One leucine stands out on this target's binding face: it sits on a β-strand, and four different residues of the starting binder pack against it. The target is an HTH DNA-binding domain-containing protein, possibly shown here as a single domain, and the binder is a nanobody of 119 residues. Every structure and every binding outcome below is computed; none comes from an experiment. Residues are numbered sequentially along each chain as shown.

Target sequence: MTNNNADNFYIERAKWLDYVHARRDFTHAEFRVAYFIVSKINPTDDCMWYSVKRIAKETPASLATVEKTIAKLDACRLILIGKRKIGRQTLDTYAFRMPLDAEDQAFKAEKKKRKKTGGRKRRVSKSEIRRVSKNET

Starting binder sequence: QVKLEESGGGLVQAGRSLRLSCAASEHTFSFIFMGWFRQAPGKERESVAVISRNGYVISYADSVKGRFTISRDNAKKTLYLQMNSLKPEDTAVYYCAATRVSGERFDSWGQGTQVTVSS

This is the structural model for those sequences.
């Protein structure tokens, strides 16, 4: 069959988007950022290099949400972050990938461990709103 | 079917360096991403470093950042991993891997080369 990288690229991007969409640990805003990033990746360069500020403006999303989403995608092994020098500037580049089965299993195991630990530790957050008794106890 | 062959592994003292090479077959070769992966005894295979065809994307595992450098010579169809400041925990079988399709899982693998780092 065809070995046209462009055809395979769009199939794999669609699979990637379906995978991220099916995950329950991405918020709506985070998915919107993930969608925007991969929508700007083209099969000629295999990456995109928009700044965080431009991603935030054009998604739109806050800078914090964009930075958090990029970090989360990287931790999940769903993007590759690289560098490209253009003139005197060095820009971050982003490409999408699917994790290996072992990487996916390791991420799921760590998330379970963190959720179990985090559930017990989050009780001392001082940002607790004064729930004067919004409800009965 | 394309073949990948690693070389350059061996026994080395901690703190020393090794350079791994991965040669692709002389058949038609067009890997969009190539990478190094490793597997220690009793552990799952993990990504070490990945590089895109044009070099715009280079990614490292946190455990090797600053010590390892991936590079690629497309004219020679060779992938390299320069491993500096080696530690005993770097002991593993190192695999070269590649994919022809952006975003796809790595589906072409070499046989692996043993790296053993003694204290």
């Amino acid at each position: 069959m065809t070995n046209n990288n462009a055809d395979n690229f769009y199939i794999e991007r669609a699979k990637w988007l379906d995978y991220v969409h099916a995950r329950r640990d991405f918020t709506h805003a985070e998915f919107r950022v993930a969608y925007f990033i991969v929508s700007k990746i083209n099969p000629t360069d295999d990456c995109m290099w928009y700044s965080v500020k431009r991603i935030a403006k054009e998604t739109p999303a806050s800078l914090a949400t964009v930075e958090k989403t990029i970090a989360k995608l990287d931790a999940c092994r769903l993007i590759l972050i690289g560098k490209r020098k253009i003139g005197r500037q060095t820009l971050d580049t982003y490409a999408f990938r699917m994790p290996l089965d072992a990487e996916d299993q390791a991420f799921k195991a760590e998330k379970k461990k963190r959720k179990k630990t985090g559930g017990r530790k989050r009780r001392v957050s001082k940002s607790e709103i004064r729930r004067v008794s919004k409800n009965e106890t | 079917q394309v073949k990948l062959e690693e070389s350059g592994g061996g026994l080395v003292q901690a703190g020393r360096s090794l350079r791994l090479s991965c040669a692709a077959s002389e058949h038609t070769f067009s890997f969009i991403f190539m990478g190094w992966f490793r597997q220690a005894p009793g552990k799952e295979r993990e990504s070490v470093a990945v590089i895109s065809r044009n070099g715009y994307v280079i990614s490292y595992a946190d455990s090797v950042k600053g010590r390892f450098t991936i590079s690629r010579d497309n004219a020679k169809k060779t992938l390299y991993l320069q491993m500096n400041s080696l530690k005993p925990e770097d002991t593993a079988v190192y695999y070269c891997a590649a994919t022809r399709v952006s975003g796809e899982r790595f589906d072409s693998w070499g046989q692996g080369t043993q790296v053993t780092v003694s204290s």

The leucine is the target's L80, and the binder residues around it are F33 in CDR1 and V50, V57 and S59 in CDR2. To one side, binder R53 forms a salt bridge with target D46, and Y56 reaches target R84. CDR3 covers the rest of the site, with V101 against target N8 and E12, and R105 paired with target D101. This is the first working design, and each step is compared with the working design of the moment.

Step 1 is R53K/G103F. Per the model, this double mutation probably lowers affinity for the target, so the working design stands. R53, in CDR2, holds its salt bridge with target D46, while G103, in CDR3, shares a backbone-to-backbone hydrogen bond with target M98. The variant's predicted pose is too uncertain to show what replaces either contact. Lysine keeps the positive charge, so the bulk added at G103 may matter more, though the pair cannot settle it.

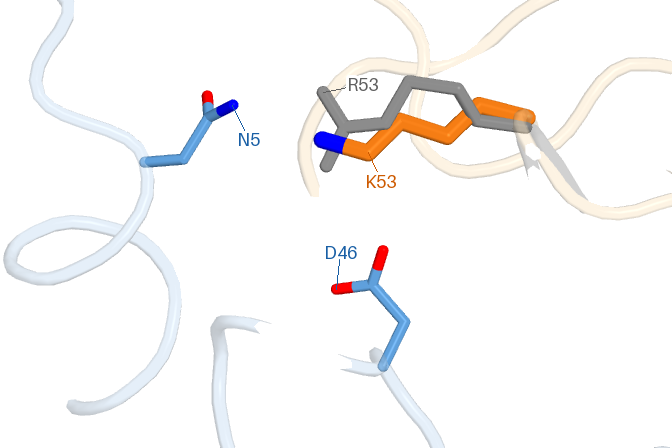
The binder's R53K mutation near target N5 and D46, with the old side chain in gray, the new one in orange and the target's residues in blue, laid onto the earlier design's pose. These views use one predicted model apiece and draw its polar contacts as dashes; the text goes by what most predictions agree on, which may be fewer bonds.

Step 2 is F33M/R105N. The predicted effect of this pair on binding is unfavorable, and neither mutation is kept. F33 in CDR1 packs on target L80 and A95. R105 in CDR3 makes a salt bridge with target D101, and its side chain bonds to the backbone of P99. The new contacts cannot be read with confidence. Asparagine has no charge to offer D101, which probably hurts, but the share owed to F33M is unknown.

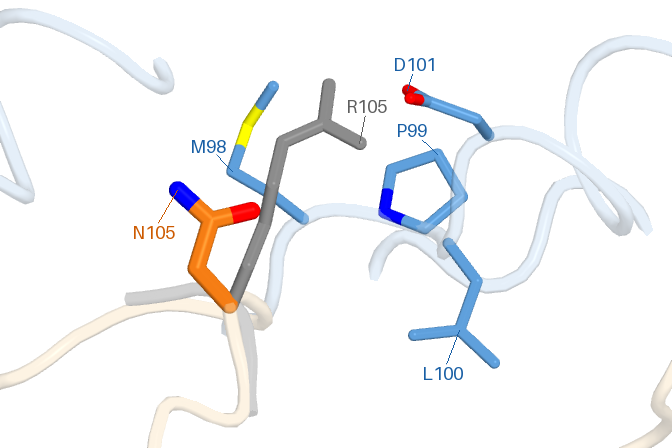
The binder's R105N mutation beside target M98, P99, L100 and D101, laid onto the earlier design's pose.

Step 3 is G103I. This variant may be less potent at binding the target than the working design, which is retained. In CDR3, G103 meets target M98 backbone to backbone, and the model gives no dependable view of what I103 does instead. Glycine has no side chain, so a likely reason is that isoleucine brings bulk into a place that had none.

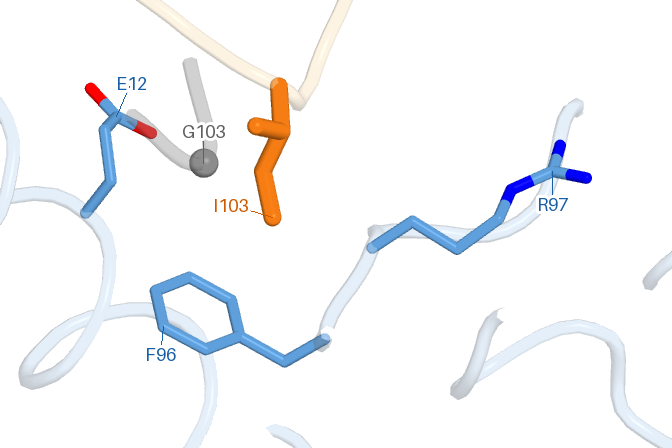
The binder's G103I mutation near target E12, F96 and R97.

Step 4 is V101P/R105Y. Per the model, the pair probably impairs recognition of the target, and it is dropped. Both residues lie in CDR3: V101 packs on target N8 and E12, and R105 holds D101 and the backbone of P99. Their replacements have no reliably placed contacts. Tyrosine is polar but uncharged, so losing the attraction to D101 is a plausible cause; what the proline contributes cannot be separated out.

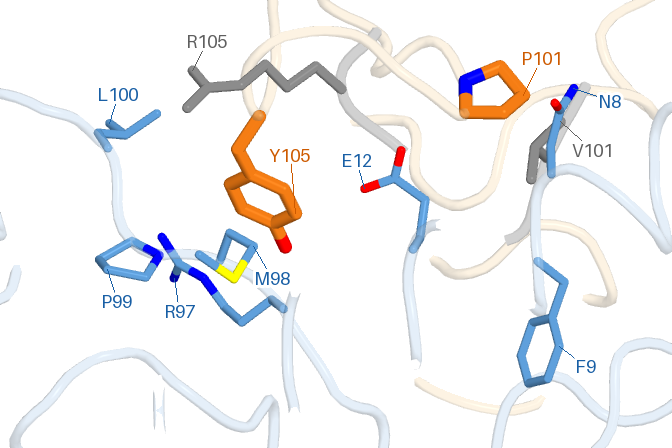
The binder's V101P/R105Y mutations among target N8, F9, E12, R97, M98, P99 and L100.

Step 5 is G103F, now without a partner. Predicted affinity for this variant goes down, and G103 stays. The contact at stake is the same backbone pairing with target M98, and the fate of F103 is not resolved. A large aromatic side chain probably fits poorly where glycine leaves only backbone.

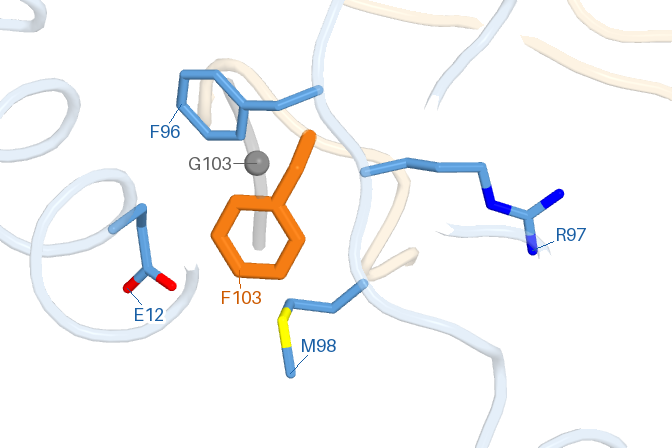
The binder's G103F mutation near target E12, F96, R97 and M98.

Step 6 is F33Y. What it produces, where the target is concerned, is weaker predicted binding, so F33 remains. This CDR1 phenylalanine packs on target L80 and A95, both nonpolar. The model does not place Y33 clearly. Tyrosine keeps the ring but adds a hydroxyl, and that polar group may be unwelcome against such greasy neighbors.

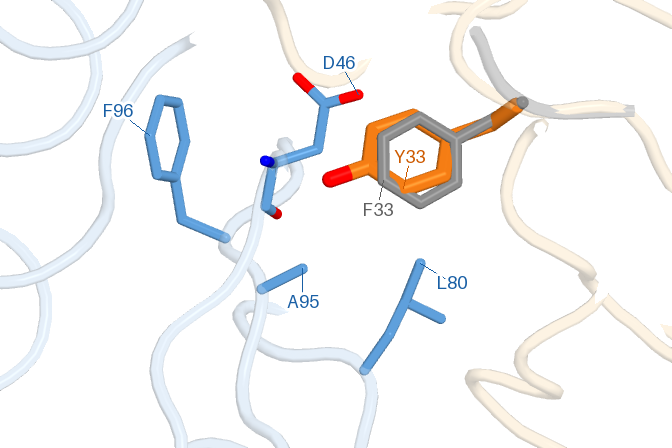
The binder's F33Y mutation near target D46, L80, A95 and F96, laid onto the earlier design's pose.

Step 7 is R105I. Per the model, it probably lowers affinity for the target, and the mutation is not carried forward. In the working design, this CDR3 arginine bridges to target D101 and bonds to the backbone of P99. Isoleucine's own contacts are uncertain, but it can neither carry a charge nor form a side-chain hydrogen bond, which probably explains the loss.

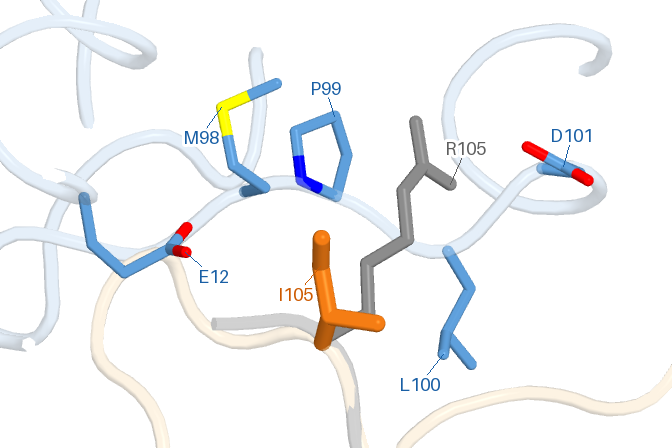
The binder's R105I mutation near target E12, M98, P99, L100 and D101, laid onto the earlier design's pose.

Step 8 is R105F. Its predicted effect on binding is unfavorable, and R105 is kept. The same two links, to target D101 and to the P99 backbone, are at risk, and no trustworthy contacts for F105 emerge. Phenylalanine offers size and an aromatic ring, but probably cannot make up for the missing positive charge.

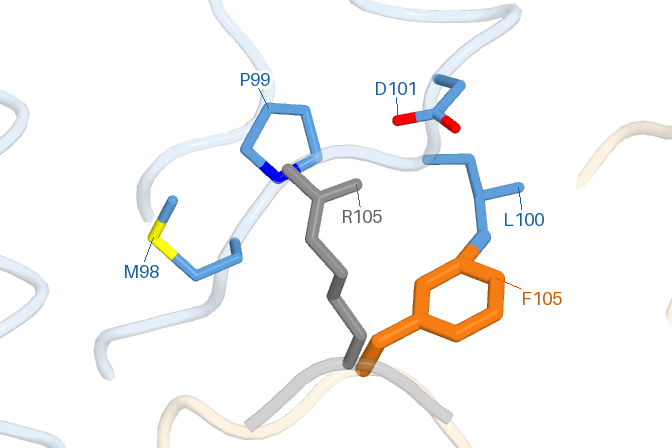
The binder's R105F mutation beside target M98, P99, L100 and D101.

Step 9 is V57T. The variant may be less potent at binding the target than the working design, which is left unchanged. V57 sits in CDR2 and packs on target C47, L80 and A95. Where T57 settles is unclear. Threonine is close to valine in size but more polar, so it probably suits this nonpolar patch less well.

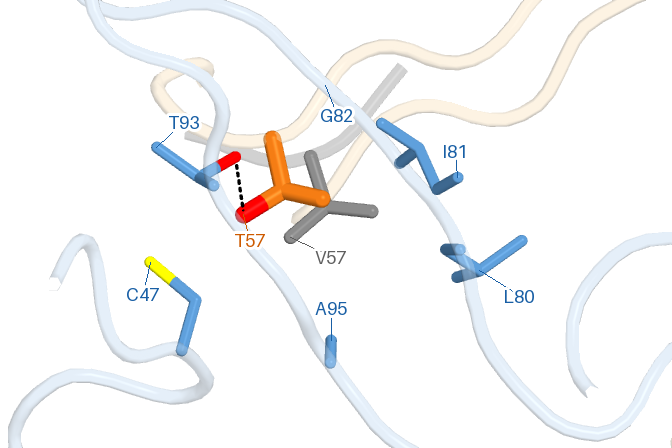
The binder's V57T mutation among target C47, L80, I81, G82, T93 and A95.

Step 10 is G55E. Per the model, it probably enhances recognition of the target, so E55 enters the working design. G55 lies in CDR2, with only a marginal contact to target K83, and E55 makes no lasting contact of its own. Elsewhere, binder G103 gains a backbone-to-backbone hydrogen bond with target F96. A negative charge in the neighborhood of a lysine could help, but the contacts do not really explain the gain.

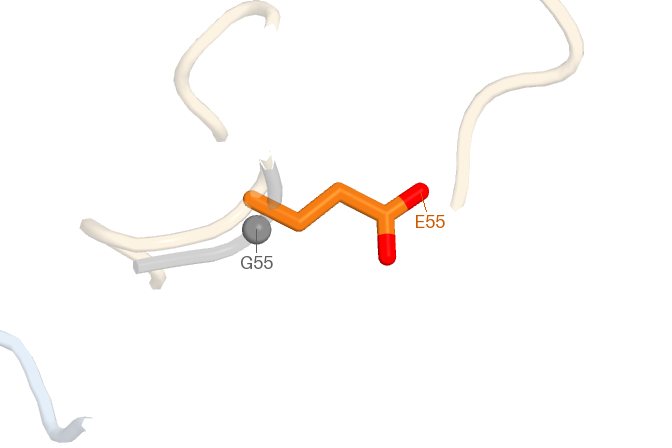
The binder's G55E mutation, with no target residue close enough to be drawn.

Step 11 is V57M/E104A. Predicted affinity goes up by a large margin, and both mutations join the working design. In CDR2, M57 still packs on target C47, L80 and A95 and now also covers I81, G82, T93 and Y94. In CDR3, E104 sits near target E12 with like charge, while A104 packs on E12 without that charge. Binder S102 also gains a backbone hydrogen bond to target N5, while G103 loses its bond with F96. Methionine's longer nonpolar side chain probably helps, but the two mutations arrive together and their shares are unknown.

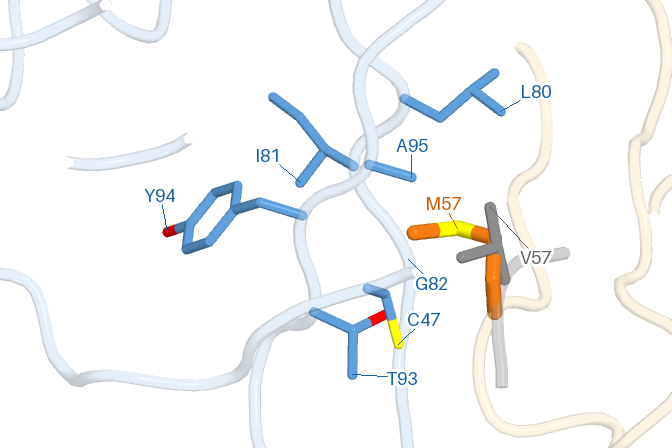
The binder's V57M mutation among target C47, L80, I81, G82, T93, Y94 and A95.

Step 12 is S102W. What it produces, where the target is concerned, is much weaker predicted binding, so S102 stays. This CDR3 serine packs on target F9 and D46 and bonds to N5 through its backbone. W102 makes more contacts of its own, adding E12, F96 and a hydrogen bond to D46, yet the whole pose shifts. The N5 bond goes, as do V50's packing on L80 and V101's on N8. The tryptophan is probably too bulky here, gaining locally at the expense of its neighbors.

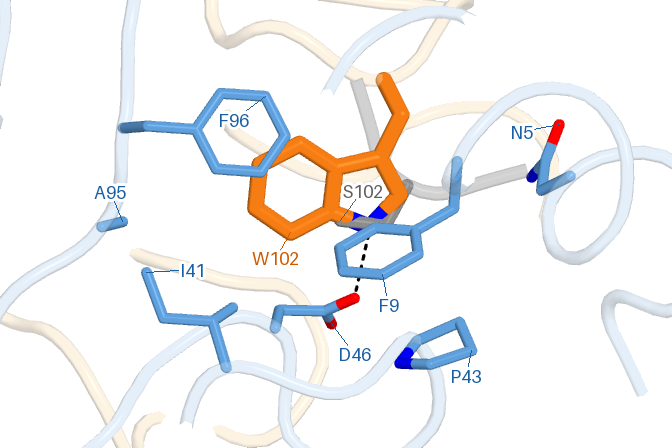
The binder's S102W mutation near target N5, F9, I41, P43, D46, A95 and F96.

Step 13 is V50G/I58V. Per the model, this pair probably lowers affinity for the target, and by a lot; the working design is unchanged. Both sites are in CDR2. V50 packs on target L80, and G50 touches nothing steadily. V58 keeps the backbone-to-backbone bond that I58 makes with target K83. S59 and S102 also lose hydrogen bonds, to the I81 backbone and to N5. The missing side chain at 50 is the likelier cause, though the pairing leaves doubt.

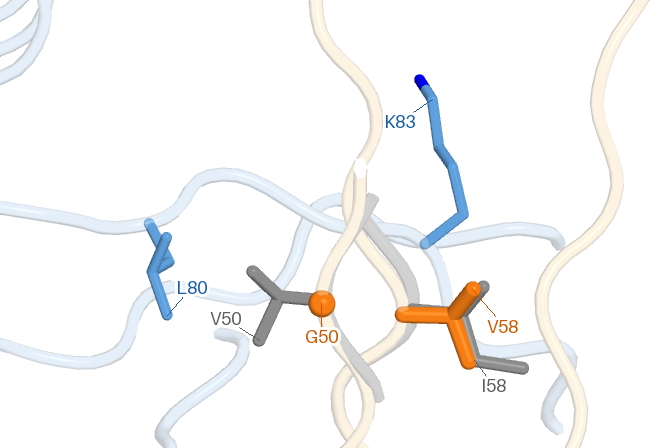
The binder's V50G/I58V mutations near target L80 and K83.

Step 14 is I58L/G103S. The predicted effect on binding is strongly unfavorable, and neither mutation is retained. L58 preserves the CDR2 backbone bond with target K83. In CDR3, S103 gives up G103's bond with M98 and only grazes E12, while A104 takes over a backbone bond with M98. Y56 loses its backbone bond to target T93. Even a small side chain at 103 may disturb the loop, but the mutations are not tested apart.

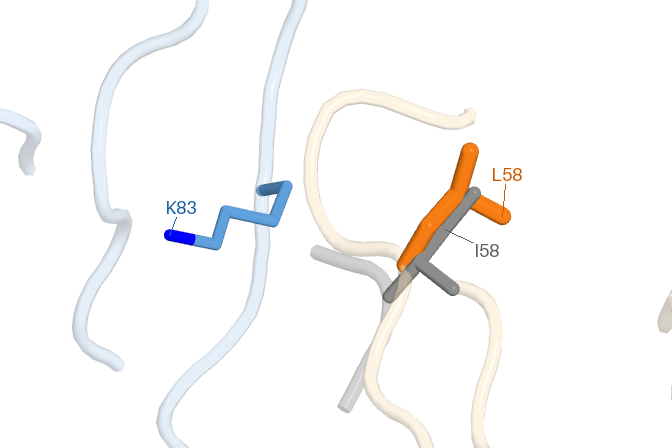
The binder's I58L mutation beside target K83.

Step 15 is S59M. The variant may be as potent at binding the target as the working design, so it brings no reason to change. In CDR2, the S59 side chain bonds to the backbone of target I81; M59 packs on I81 instead. A polar contact is exchanged for a nonpolar one, which probably comes out even.

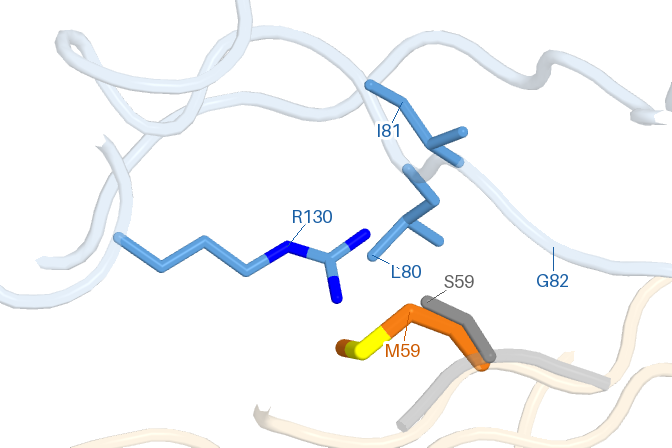
The binder's S59M mutation near target L80, I81, G82 and R130.

Step 16 is M57H. Per the model, it probably impairs recognition of the target, and M57 is kept. H57 still packs on target C47, L80, I81 and G82 and gains a hydrogen bond to T93, but it no longer packs on T93, Y94 or A95. Nearby, N54, Y56 and S59 each lose a hydrogen bond to the target. Histidine is more polar than methionine, probably a poor trade on this largely nonpolar surface.

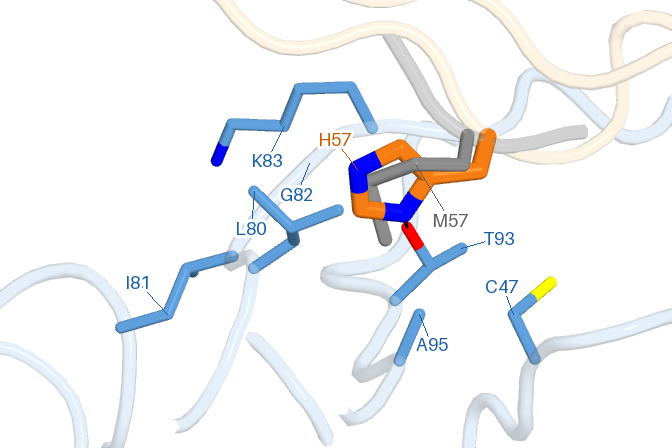
The binder's M57H mutation among target C47, L80, I81, G82, K83, T93 and A95.

Step 17 is S59W. Predicted affinity for this variant goes up, and W59 joins the working design. It replaces the serine's bond to the I81 backbone with packing on target R77, L80 and I81 and a hydrogen bond to D74. Framework residue S47 also gains hydrogen bonds to target R97 and E103, although G103 loses its bond with M98. The large aromatic side chain probably pays by covering more of the strand while still offering a polar contact.

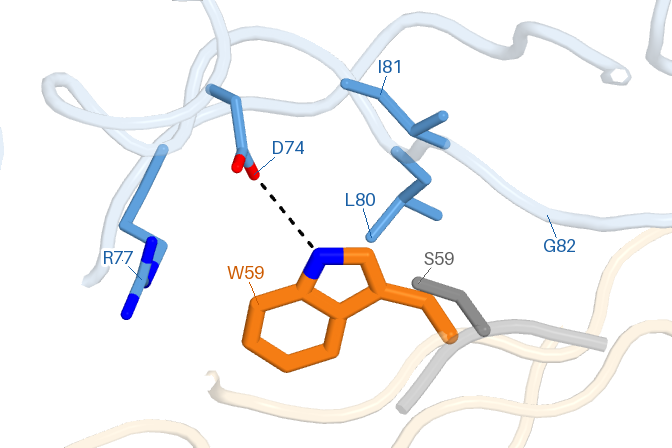
The binder's S59W mutation among target D74, R77, L80, I81 and G82.

The best design overall is therefore the one reached at step 17, carrying G55E, V57M, S59W and E104A, and its predicted binding is far better than the starting design's.

Final binder sequence: QVKLEESGGGLVQAGRSLRLSCAASEHTFSFIFMGWFRQAPGKERESVAVISRNEYMIWYADSVKGRFTISRDNAKKTLYLQMNSLKPEDTAVYYCAATRVSGARFDSWGQGTQVTVSS

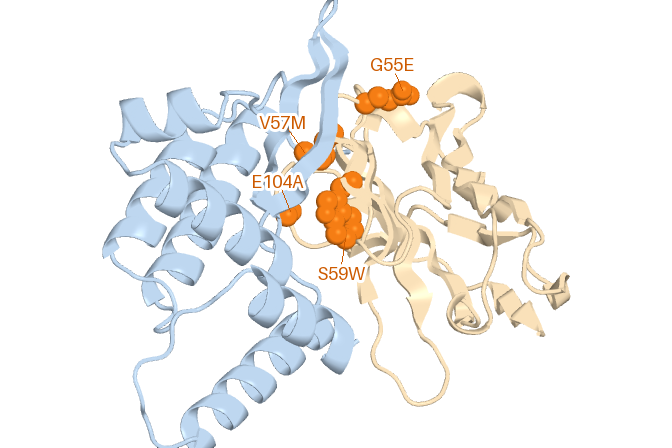
The whole final complex, with the target in pale blue, the binder in pale orange and the side chains that differ from the start as orange spheres.

What the predictions favor is a nonpolar CDR2 laid over the strand around target L80. Position 57 wants a long, nonpolar side chain: methionine arrives with a large predicted gain, albeit alongside E104A, while threonine and histidine each fall short of the residue they replace. Position 59 rewards tryptophan, whereas methionine only matches serine. V50 is best left filling its place against L80, though its removal is tested only together with I58V.

F33 should stay phenylalanine, since tyrosine is predicted to be worse alone and methionine worse in company. R105 needs its positive charge opposite target D101: isoleucine and phenylalanine fail to replace it in the model, as do asparagine and tyrosine within pairs. G103 is best kept bare; phenylalanine and isoleucine each lower predicted affinity, and serine does so alongside I58L. S102 should stay small. Avoiding a negative charge beside target E12 is sensible, but E104A is never tested alone. G55E is worth keeping on its predicted result, even though its contacts do not say why. R53K and V101P remain open questions, because each appears only with a partner.